An arginine on a helix near the N-terminus stood at the heart of the site, flanked by charged residues on one side and an exposed methionine and leucine on the other. The target was a HigA2-like helix-turn-helix domain-containing protein from Comamonadaceae, possibly just one domain of it, and the binder was an antibody Fv. All structures and binding verdicts here were computed, and none was checked by experiment.

Target sequence: MAASSPTVHERARKTQMTILRALQEPGRQVALATSMGISESTVSRLKNDQLEQFSELLAHLGLKVVNQEMQCFPPDQIQALLTLSKVHLASIERPDQLVWE

Starting design: VH: DVQLQESGPSLVKPSQTLSLTCSVTGDSSTSILYSWIRKFPGNRLEYMGYVLLGRRIYYNPSLKSRISITRDTSKNQYYLDLNSVTTEDTATYYCANDLYGYWGQGTLVTVSA VL: DIVLTQSPATLSVTPGNSVSLSCRASQSVGNYLHWYQQKSHESPRLLIKYASTLESGIPSRFRGRGRGTRFRLSINSVETEDFGMYFCQQDDRDPFTFGGGTKLEIK

The two are predicted to dock like this:
């Protein structure tokens, strides 16, 4: 059965929550204000007054926000990992070698 | 830290409106989302709705015509109204905050004639 | 609505042993699945957020894994304080939904 696609509203909610969670960390709003060269009240206004509409904008554009630490791998690396996994699977002779956690 | 406390009547008659208050104390300056959740007899949990920063409100469609969630920012309180209740609305009602990491103690509401 | 099916409904275990609880979603929820514990006469307590991230203050004997439609909560060396109800919950799709729960009880 094919899964239904998330609605624009659901994607906007997730984007808004992702950004709000990042701002929730202790000291993050103060640090952001300092690094951006703006007041803490301006950061709060961006969060409370503008973020919702911007999140809707991104969702309507088909864009999403991910943590910068997310990694993209070159196709060669993915192919190498698949090749190594295939070699390992070819060595499996018993069902218990596929112990599932 | 944030603390939440549910309050309201423990007994409501059928067809009446169930009204509950979630009082928030402690440092809520970074809070982003408040939710109402209820637990029926038999351990079934139902998500009723949420308020995201007081602007984005969502109601579970199963409750859409009967539910209202509102807030009073000056009192740091969130309110649940559930209209036209029946005995099937008997449950323990919880408010929760910040992706469900902070829960109130819960308040049992019995709907009975 | 996304249906979360938890199994087993009841799990009896002797303290010191390890257990694994299952949650299956009717369609993919990515990693938007969270685990809660509810002991008798207490409010639910968040254990694991986003499938595998341990909530602050939760003992490291709790571990979550999974993505998409299949999720598991493992408890290594169950302690007497761990007995109670365990619920999975998804917030990927509206409405947010909970699983039916697994009761962890002393053998």
């Amino acid at each position: 059965m094919a899964a239904s696609s998330p609605t624009v509203h659901e994607r906007a909610r997730k984007t808004q929550m992702t950004i709000l969670r990042a701002l929730q960390e202790p000291g993050r709003q103060v640090a952001l204000a300092t690094s951006m060269g703006i007041s803490e009240s301006t950061v709060s206004r961006l969060k409370n007054d503008q973020l919702e509409q911007f999140s809707e904008l991104l969702a309507h554009l088909g864009l999403k926000v991910v943590n910068q630490e997310m990694q993209c791998f070159p196709p060669d690396q993915i192919q190498a990992l698949l090749t190594l996994s295939k070699v390992h699977l070819a060595s499996i002779e018993r069902p218990d070698q596929l112990v599932w956690e | 830290d944030v603390q939440l406390q549910e309050s309201g009547p423990s007994l409501v008659k059928p067809s009446q409106t169930l009204s509950l208050t979630c009082s928030v104390t402690g440092d809520s300056s970074t809070s982003i989302l408040y939710s109402w959740i209820r637990k029926f007899p038999g351990n079934r949990l139902e998500y009723m709705g949420y308020v995201l920063l007081g602007r984005r409100i969502y109601y579970n469609p199963s409750l859409k015509s009967r539910i209202s969630i509102t807030r009073d920012t000056s009192k740091n309180q969130y309110y649940l109204d559930l209209n036209s209740v029946t005995t099937e609305d008997t449950a323990t009602y919880y408010c929760a905050n910040d992706l469900y990491g902070y829960w109130g103690q819960g308040t049992l509401v019995t709907v009975s004639a | 609505d996304i249906v979360l099916t938890q199994s087993p409904a009841t799990l009896s275990v002797t303290p010191g042993n390890s257990v694994s609880l299952s949650c299956r979603a009717s369609q993919s929820v990515g990693n938007y699945l969270h685990w809660y514990q509810q002991k008798s006469h207490e409010s639910p307590r968040l254990l694991i957020k986003y499938a595998s991230t341990l909530e602050s203050g939760i003992p490291s004997r709790f571990r979550g894994r999974g993505r998409g439609t299949r999720f598991r909560l493992s408890i290594n060396s169950v302690e007497t304080e761990d007995f109670g109800m365990y619920f999975c919950q998804q917030d990927d799709r509206d409405p947010f939904t909970f699983g039916g729960g697994t009761k962890l009880e002393i053998k």

Numbering ran sequentially along each chain, not by an antibody scheme. Binder residues are marked heavy or light, and unmarked residues belong to the target.

At the start, that arginine, Arg13, lay against heavy Tyr50 and light Phe96 and formed a salt bridge with light Asp94. Nearby in CDR-L3, light Asp92 paired with Lys14 and light Arg93 with Glu10. Aliphatic heavy-chain residues covered Met17 and Leu20, while heavy Arg56 reached Glu52 and Glu56. Each variant was built on the best design so far, the incumbent, and compared with it.

Heavy S29N/R56L with light K49R/D92L was predicted to make the binder far less potent. Leucines replaced heavy Arg56 and light Asp92, removing the charges that had paired with Glu52, Glu56 and Lys14. The other swaps, one in the framework, fell where contact was faint or absent. The variant could not be placed reliably, and no single swap could be blamed.

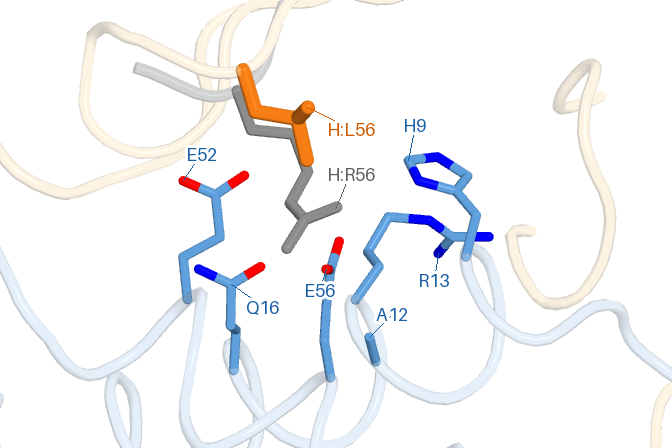
Heavy R56L near His9, Arg13, Glu52 and Glu56, with the old side chain gray, the new one orange and target residues blue. The close-ups each come from a single predicted structure, whose polar contacts are dashed; the discussion ignores those that don't recur across predictions.

Introducing heavy L52D/R56L with light S28D decreased the predicted affinity. In CDR-H2, heavy Leu52 had rested on Gln16 and Met17, where a carboxylate would plausibly be costly to bury. Heavy Arg56 was removed again, and light Ser28 had held no lasting contact. The binding geometry was left uncertain.

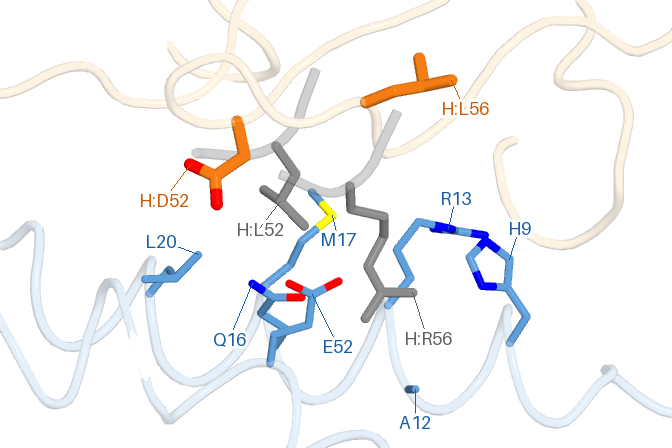
Heavy L52D/R56L laid onto the earlier pose, near Arg13, Gln16, Met17 and Glu52.

Per the model, heavy D98M probably enhanced recognition, and it became the incumbent. The CDR-H3 aspartate had hydrogen-bonded to Gln24, whereas the methionine bonded to Arg21 through its backbone. Next door, heavy Leu99 gained Leu20 packing and a backbone bond to Arg21, and heavy Tyr100 settled against Gln24, although heavy Arg56 lost its bond to His9. Removing the charge apparently let the loop sit closer to this partly hydrophobic stretch.

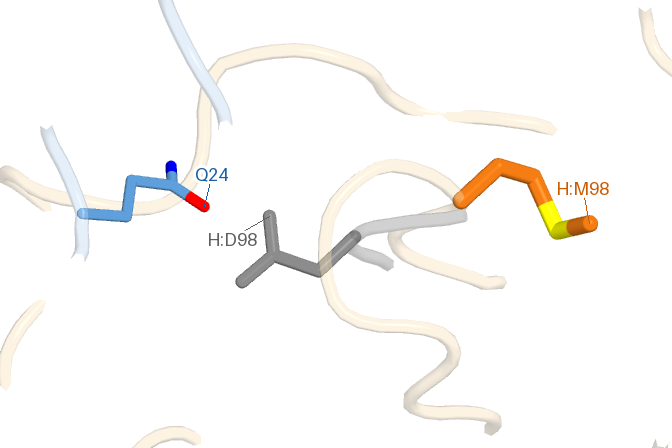
Heavy D98M near Gln24.

The next variant, heavy I32L/R56S with light D92E/F96Q, was computed to destabilize binding. It removed the salt bridges of heavy Arg56, lengthened the acid facing Lys14 and replaced the ring of light Phe96, which had covered Arg13 and Met17, with a polar amide. Heavy Ile32 had only grazed Leu20. Without a dependable model of the complex, these effects could not be separated.

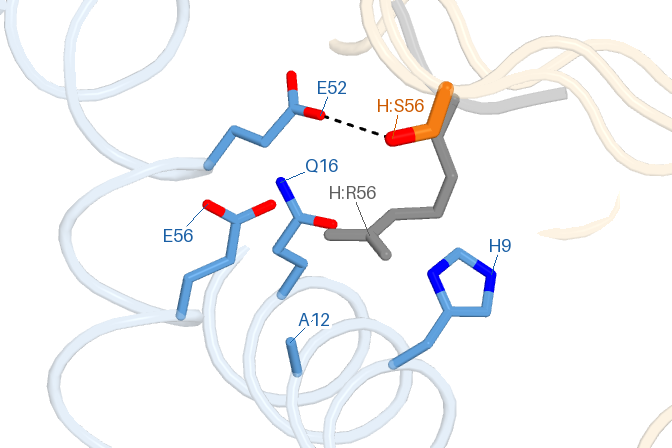
Heavy R56S near His9, Gln16, Glu52 and Glu56.

Heavy S31P was predicted to leave the binder about equally potent, and the incumbent stayed. Neither serine nor proline held a contact from this CDR-H1 position. Changes nearby seemed to cancel: for example, heavy Thr30 gained a bond to Asn48 and heavy Ile32 reached Gln16, while heavy Leu52 left Gln16 and light Phe96 left Met17.

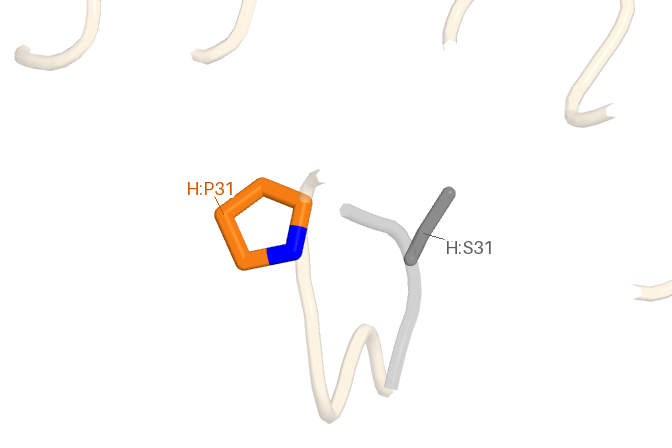
Heavy S31P, with the old binder laid onto the new pose and no target residue close enough to draw.

Introducing heavy L52I/L53E with light N31A/F96Y sharply lowered the predicted affinity. The swaps altered the branching against Gln16, put an acid where heavy Leu53 had skirted Gln16, Lys47 and Asn48, and added a hydroxyl to the ring over Arg13 and Met17. Light Asn31 had been out of contact. No trustworthy pose emerged to show which mattered.

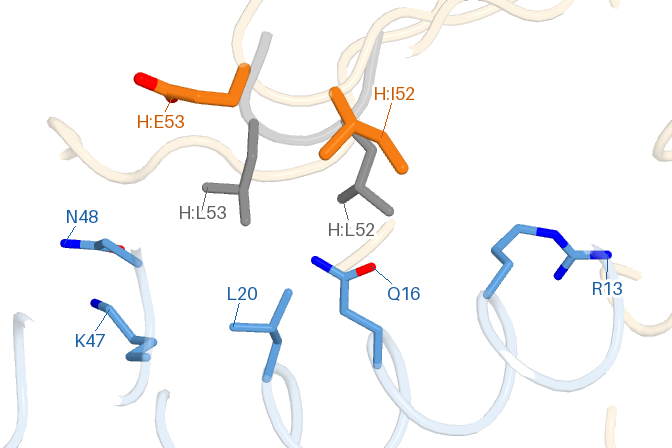
Heavy L52I/L53E laid onto the earlier pose, near Gln16, Leu20, Lys47 and Asn48.

In the model, heavy S29I/R55G with light D92N/R93S probably impaired recognition. Light Asn92 still hydrogen-bonded to Lys14, but without the charge pairing. Light Ser93 was too short to reproduce the arginine's bonds to Ser4 and Ser5, its packing on Pro6 or its salt bridge with Glu10. Heavy Gly55 gave up Glu52, heavy Ile29 held nothing, and the binder shifted. The thinner CDR-L3 network was a plausible cause.

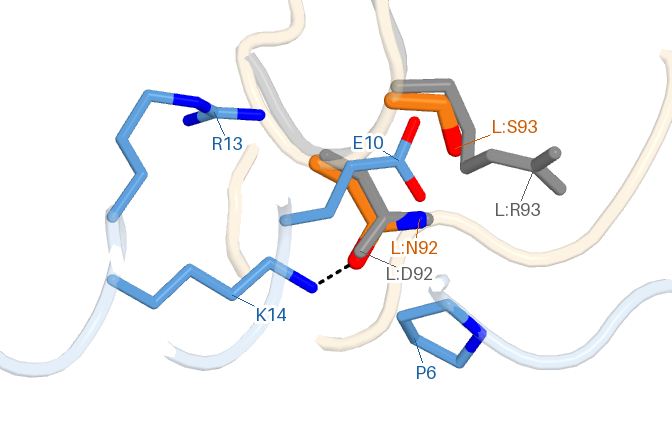
Light D92N/R93S near Pro6, Glu10, Arg13 and Lys14, with the old binder laid onto the new pose.

For light N31A/R93G/F96H, the computed verdict was strongly destabilizing. Glycine removed the whole side chain linking Glu10 to the target's N-terminal loop, and histidine offered Arg13 and Met17 a smaller, more polar ring. The variant found no well-defined position, consistent with a need for one or both CDR-L3 residues.

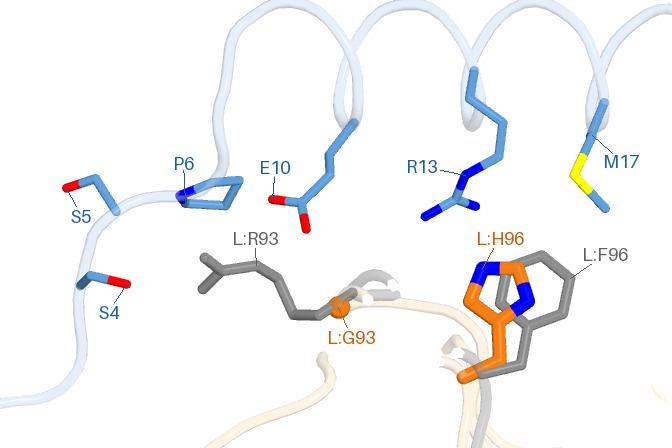
Light R93G/F96H laid onto the earlier pose, near Ser4, Pro6, Glu10, Arg13 and Met17.

Heavy M98E with light D92W/R93I was expected to render the binder less potent. Light Trp92 lay against Pro6 and Lys14, and light Ile93 against Pro6 and Glu10, but the salt bridges at these positions were gone. Heavy Glu98 made no lasting contact, and heavy Leu99 slipped off Leu20. The added hydrophobic surface apparently did not repay these losses.

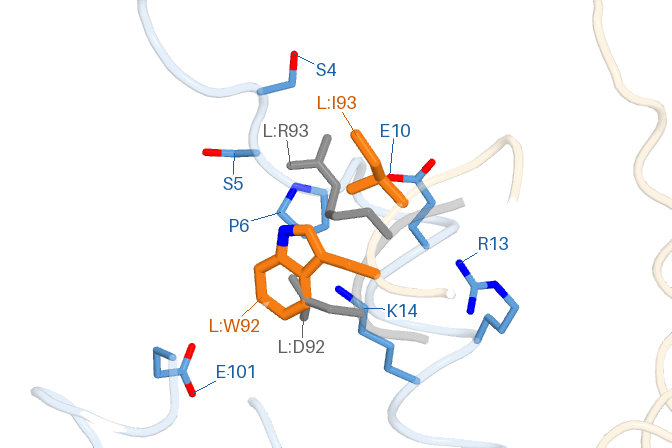
Light D92W/R93I near Ser4, Pro6, Glu10 and Lys14.

Introducing light D91G alone reduced the predicted affinity. Glycine kept the backbone bond to Arg13 but lost the aspartate's salt bridge with Arg21. The backbone bonds from heavy Met98 and Leu99 to Arg21 also vanished, as did a pairing of light Lys49 with Glu25. In this incumbent, the acid may have held Arg21 in place for CDR-H3.

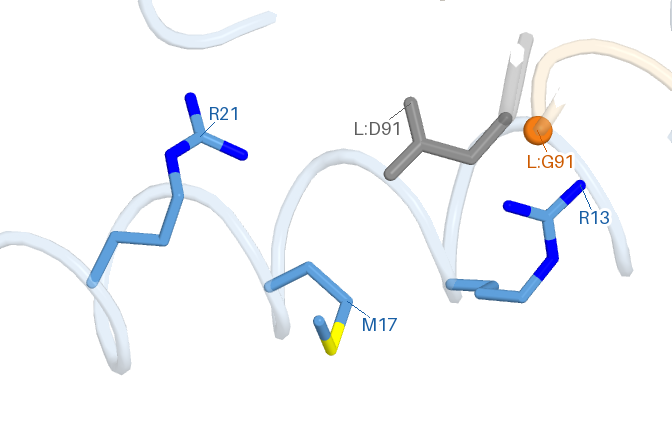
Light D91G near Arg13, Met17 and Arg21.

According to the model, heavy L99E probably weakened recognition. The leucine had nestled among Met17, Leu20 and Arg21, while the glutamate merely brushed Met17 and Gln24. It formed no salt bridge with Arg21, and light Asp91 lost its own. This spot seemed to call for a nonpolar side chain despite the positive charge nearby.

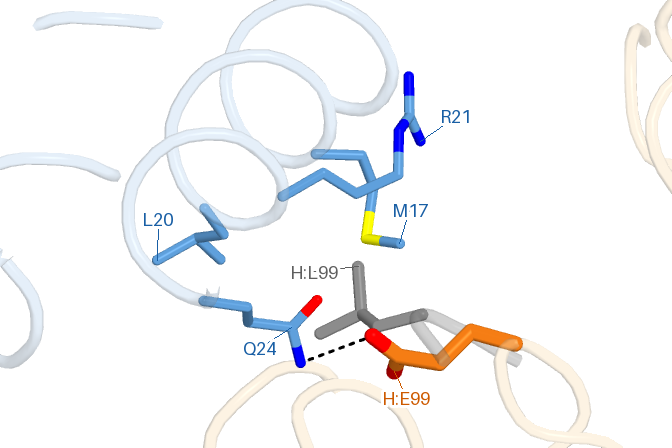
Heavy L99E near Met17, Leu20, Arg21 and Gln24.

Heavy I32L/L52I/R56G with light R93F was calculated to be heavily destabilizing. Besides reshaping the aliphatic residues near Leu20 and Gln16, it removed the arginines serving Glu52 and Glu56 at one edge of the site and Glu10 at another. Phenylalanine could supply neither the charge nor the side-chain hydrogen bonds of light Arg93. The pose was too uncertain to interpret.

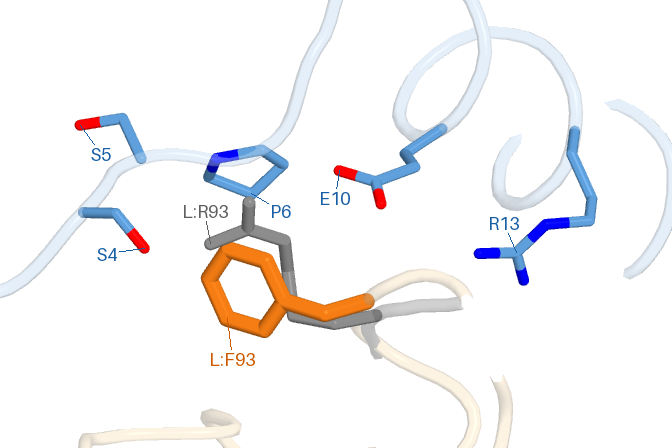
Light R93F near Ser4, Ser5, Pro6 and Glu10.

Light Y32E was predicted to make the binder less potent. The CDR-L1 tyrosine had lain along Lys14, but the glutamate only skimmed Lys14 and Arg21. CDR-H3 also lost its backbone bonds to Arg21 and its packing on Leu20. A broad ring evidently suited the lysine's long hydrocarbon stem better than an opposite charge did.

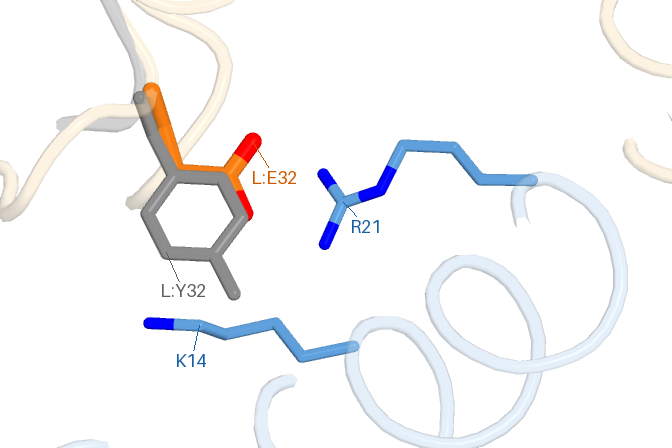
Light Y32E near Lys14 and Arg21, with the old binder laid onto the new pose.

Introducing heavy L53I/R55G/R56S/I57T increased the predicted affinity, and this variant became the incumbent. Where the leucine had made only glancing contact, heavy Ile53 fitted among Gln16, Leu20, Lys47 and Asn48, with a backbone bond to Gln16. The arginines' salt bridges disappeared, but Glu52 now bonded to the backbone of heavy Gly54 and to both backbone and hydroxyl of heavy Ser56. Heavy Thr57 stayed clear. Smaller residues may have let CDR-H2 approach more closely, though no swap was isolated. Heavy Arg56, absent from several earlier losing variants, was dispensable in this loop.

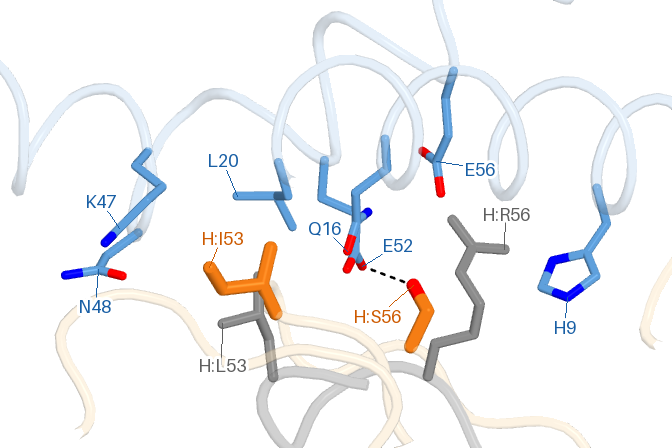
Heavy L53I/R56S near Gln16, Leu20, Lys47, Asn48 and Glu52.

Per the model, heavy I32S/Y34W with light D91G probably improved recognition, and all three swaps were kept. Heavy Ser32 traded a faint touch on Leu20 for a bond to Gln16 and packing on Met17. Heavy position 34 remained off the target, and heavy Ser56 lost its side-chain bond to Glu52. Light D91G had been unfavorable alone, but the aspartate's bridge to Arg21 had already lapsed in this incumbent, so it may now have cost little.

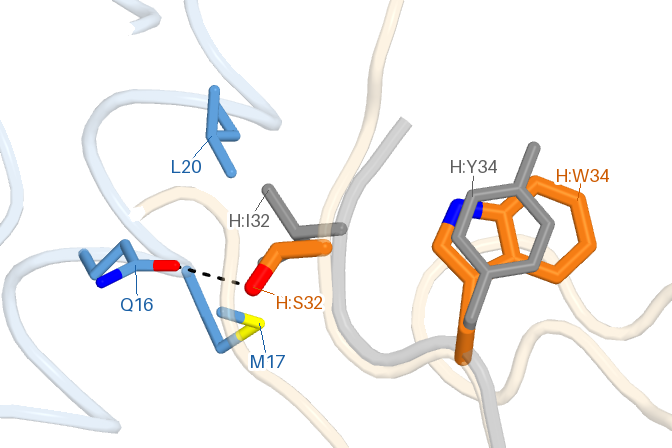
Heavy I32S/Y34W near Gln16, Met17 and Leu20.

Heavy S29V/L33V with light N31D/E55Q was computed to stabilize binding and took over as incumbent. Of the new residues, only heavy Val33 held a contact, covering Met17 as the leucine had. Elsewhere, heavy Ser31 bonded to Asn48, heavy Leu52 regained Gln16 and heavy Tyr58 reached His9, while heavy Ser32 released Gln16. The swapped residues' own contacts did not explain the gain, which may have come from the loops resettling.

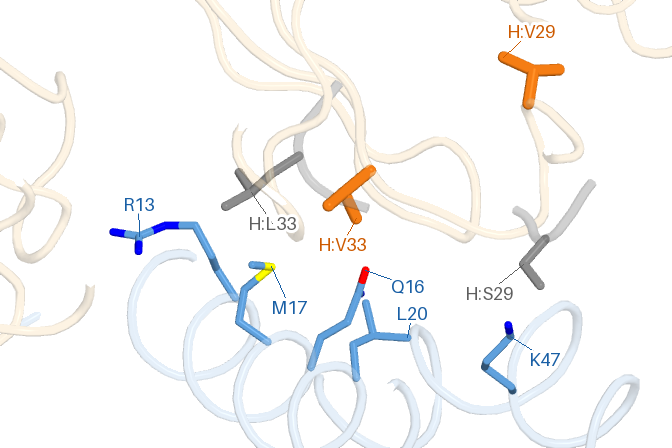
Heavy S29V/L33V near Gln16, Met17, Leu20 and Lys47.

Light Q27L/Y50P/G91L/R93K was expected to leave the binder less potent. Light Leu27 gained packing on Ala3, light Pro50 still met Arg21, and light Leu91 kept the backbone bond to Arg13. Light Lys93, however, lost the arginine's bonds to Ser4 and Ser5 and its bridge to Glu10. This suggested that positive charge alone could not replace a guanidinium group, which donates hydrogen bonds in several directions.

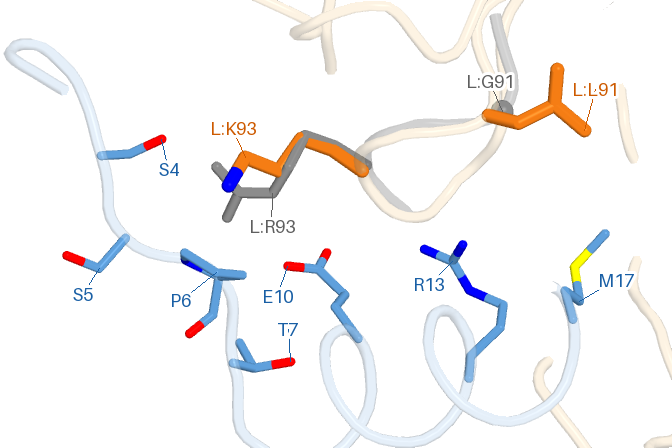
Light G91L/R93K near Ser4, Ser5, Glu10 and Arg13.

Introducing heavy I53L/S56R with light Y32E/G91D greatly decreased the predicted affinity. Heavy Arg56 paired with Glu56 and light Glu32 with Lys14, while light Asp91 offered only the existing backbone bond to Arg13. Heavy Leu53 kept Leu20 and Lys47 but lost Gln16, Asn48 and Glu52. Heavy Val33 and Met98 also came off Met17. The new salt bridges apparently could not make up for the looser fit.

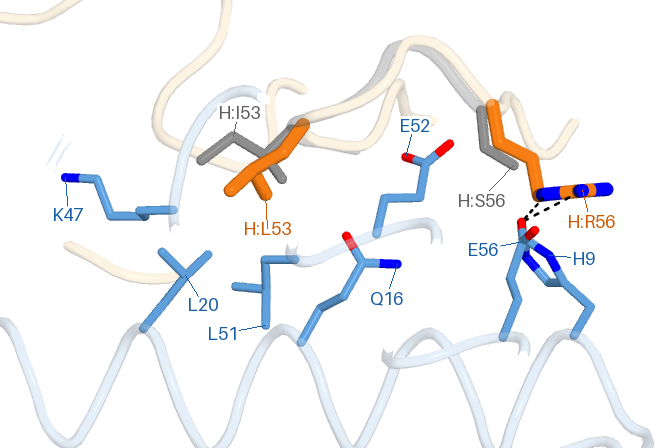
Heavy I53L/S56R near His9, Gln16, Leu20, Lys47, Glu52 and Glu56.

The best design overall carried heavy S29V/I32S/L33V/Y34W/L53I/R55G/R56S/I57T/D98M and light N31D/E55Q/D91G. It was predicted to bind far better than the start, through a confidently modelled interface.

Final design: VH: DVQLQESGPSLVKPSQTLSLTCSVTGDSVTSSVWSWIRKFPGNRLEYMGYVLIGGSTYYNPSLKSRISITRDTSKNQYYLDLNSVTTEDTATYYCANMLYGYWGQGTLVTVSA VL: DIVLTQSPATLSVTPGNSVSLSCRASQSVGDYLHWYQQKSHESPRLLIKYASTLQSGIPSRFRGRGRGTRFRLSINSVETEDFGMYFCQQGDRDPFTFGGGTKLEIK

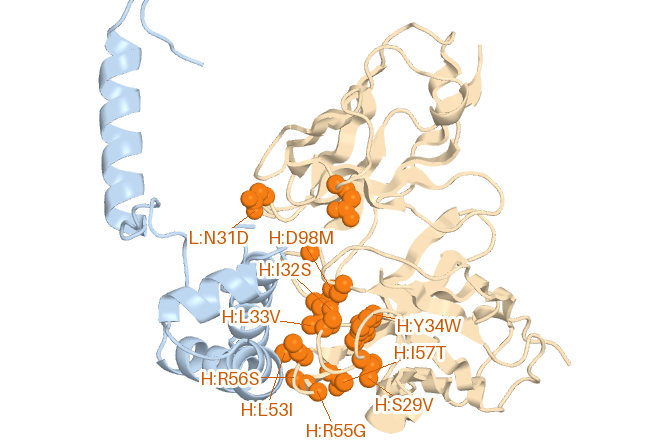
The whole final complex, with the target pale blue, the binder pale orange and side chains that differ from the start as orange spheres.

The predictions favored nonpolar cover for Met17, Leu20 and the stem of Arg21, supplied by heavy Val33, Met98 and Leu99. Single swaps supported methionine over aspartate at heavy 98 and leucine over glutamate at heavy 99. They also supported tyrosine over glutamate at light 32, against Lys14. In CDR-H2, the model preferred aliphatic residues at heavy 52 and 53 against Gln16, with isoleucine at 53, followed by small residues that presented their backbone to Glu52. That preference belonged to the loop as a whole.

Around Arg13, the favored designs kept the rings of heavy Tyr50 and light Phe96 and the charge of light Asp94. Beside them, they kept light Asp92 for Lys14 and light Arg93 for Glu10, Ser4 and Ser5. Every variant that altered light 92, 93 or 96 was predicted to bind worse, although none was tested alone. The changes to avoid, by these predictions, were disrupting that CDR-L3 network, placing acids against the hydrophobic stretch of the helix, and giving up close packing to gain a salt bridge.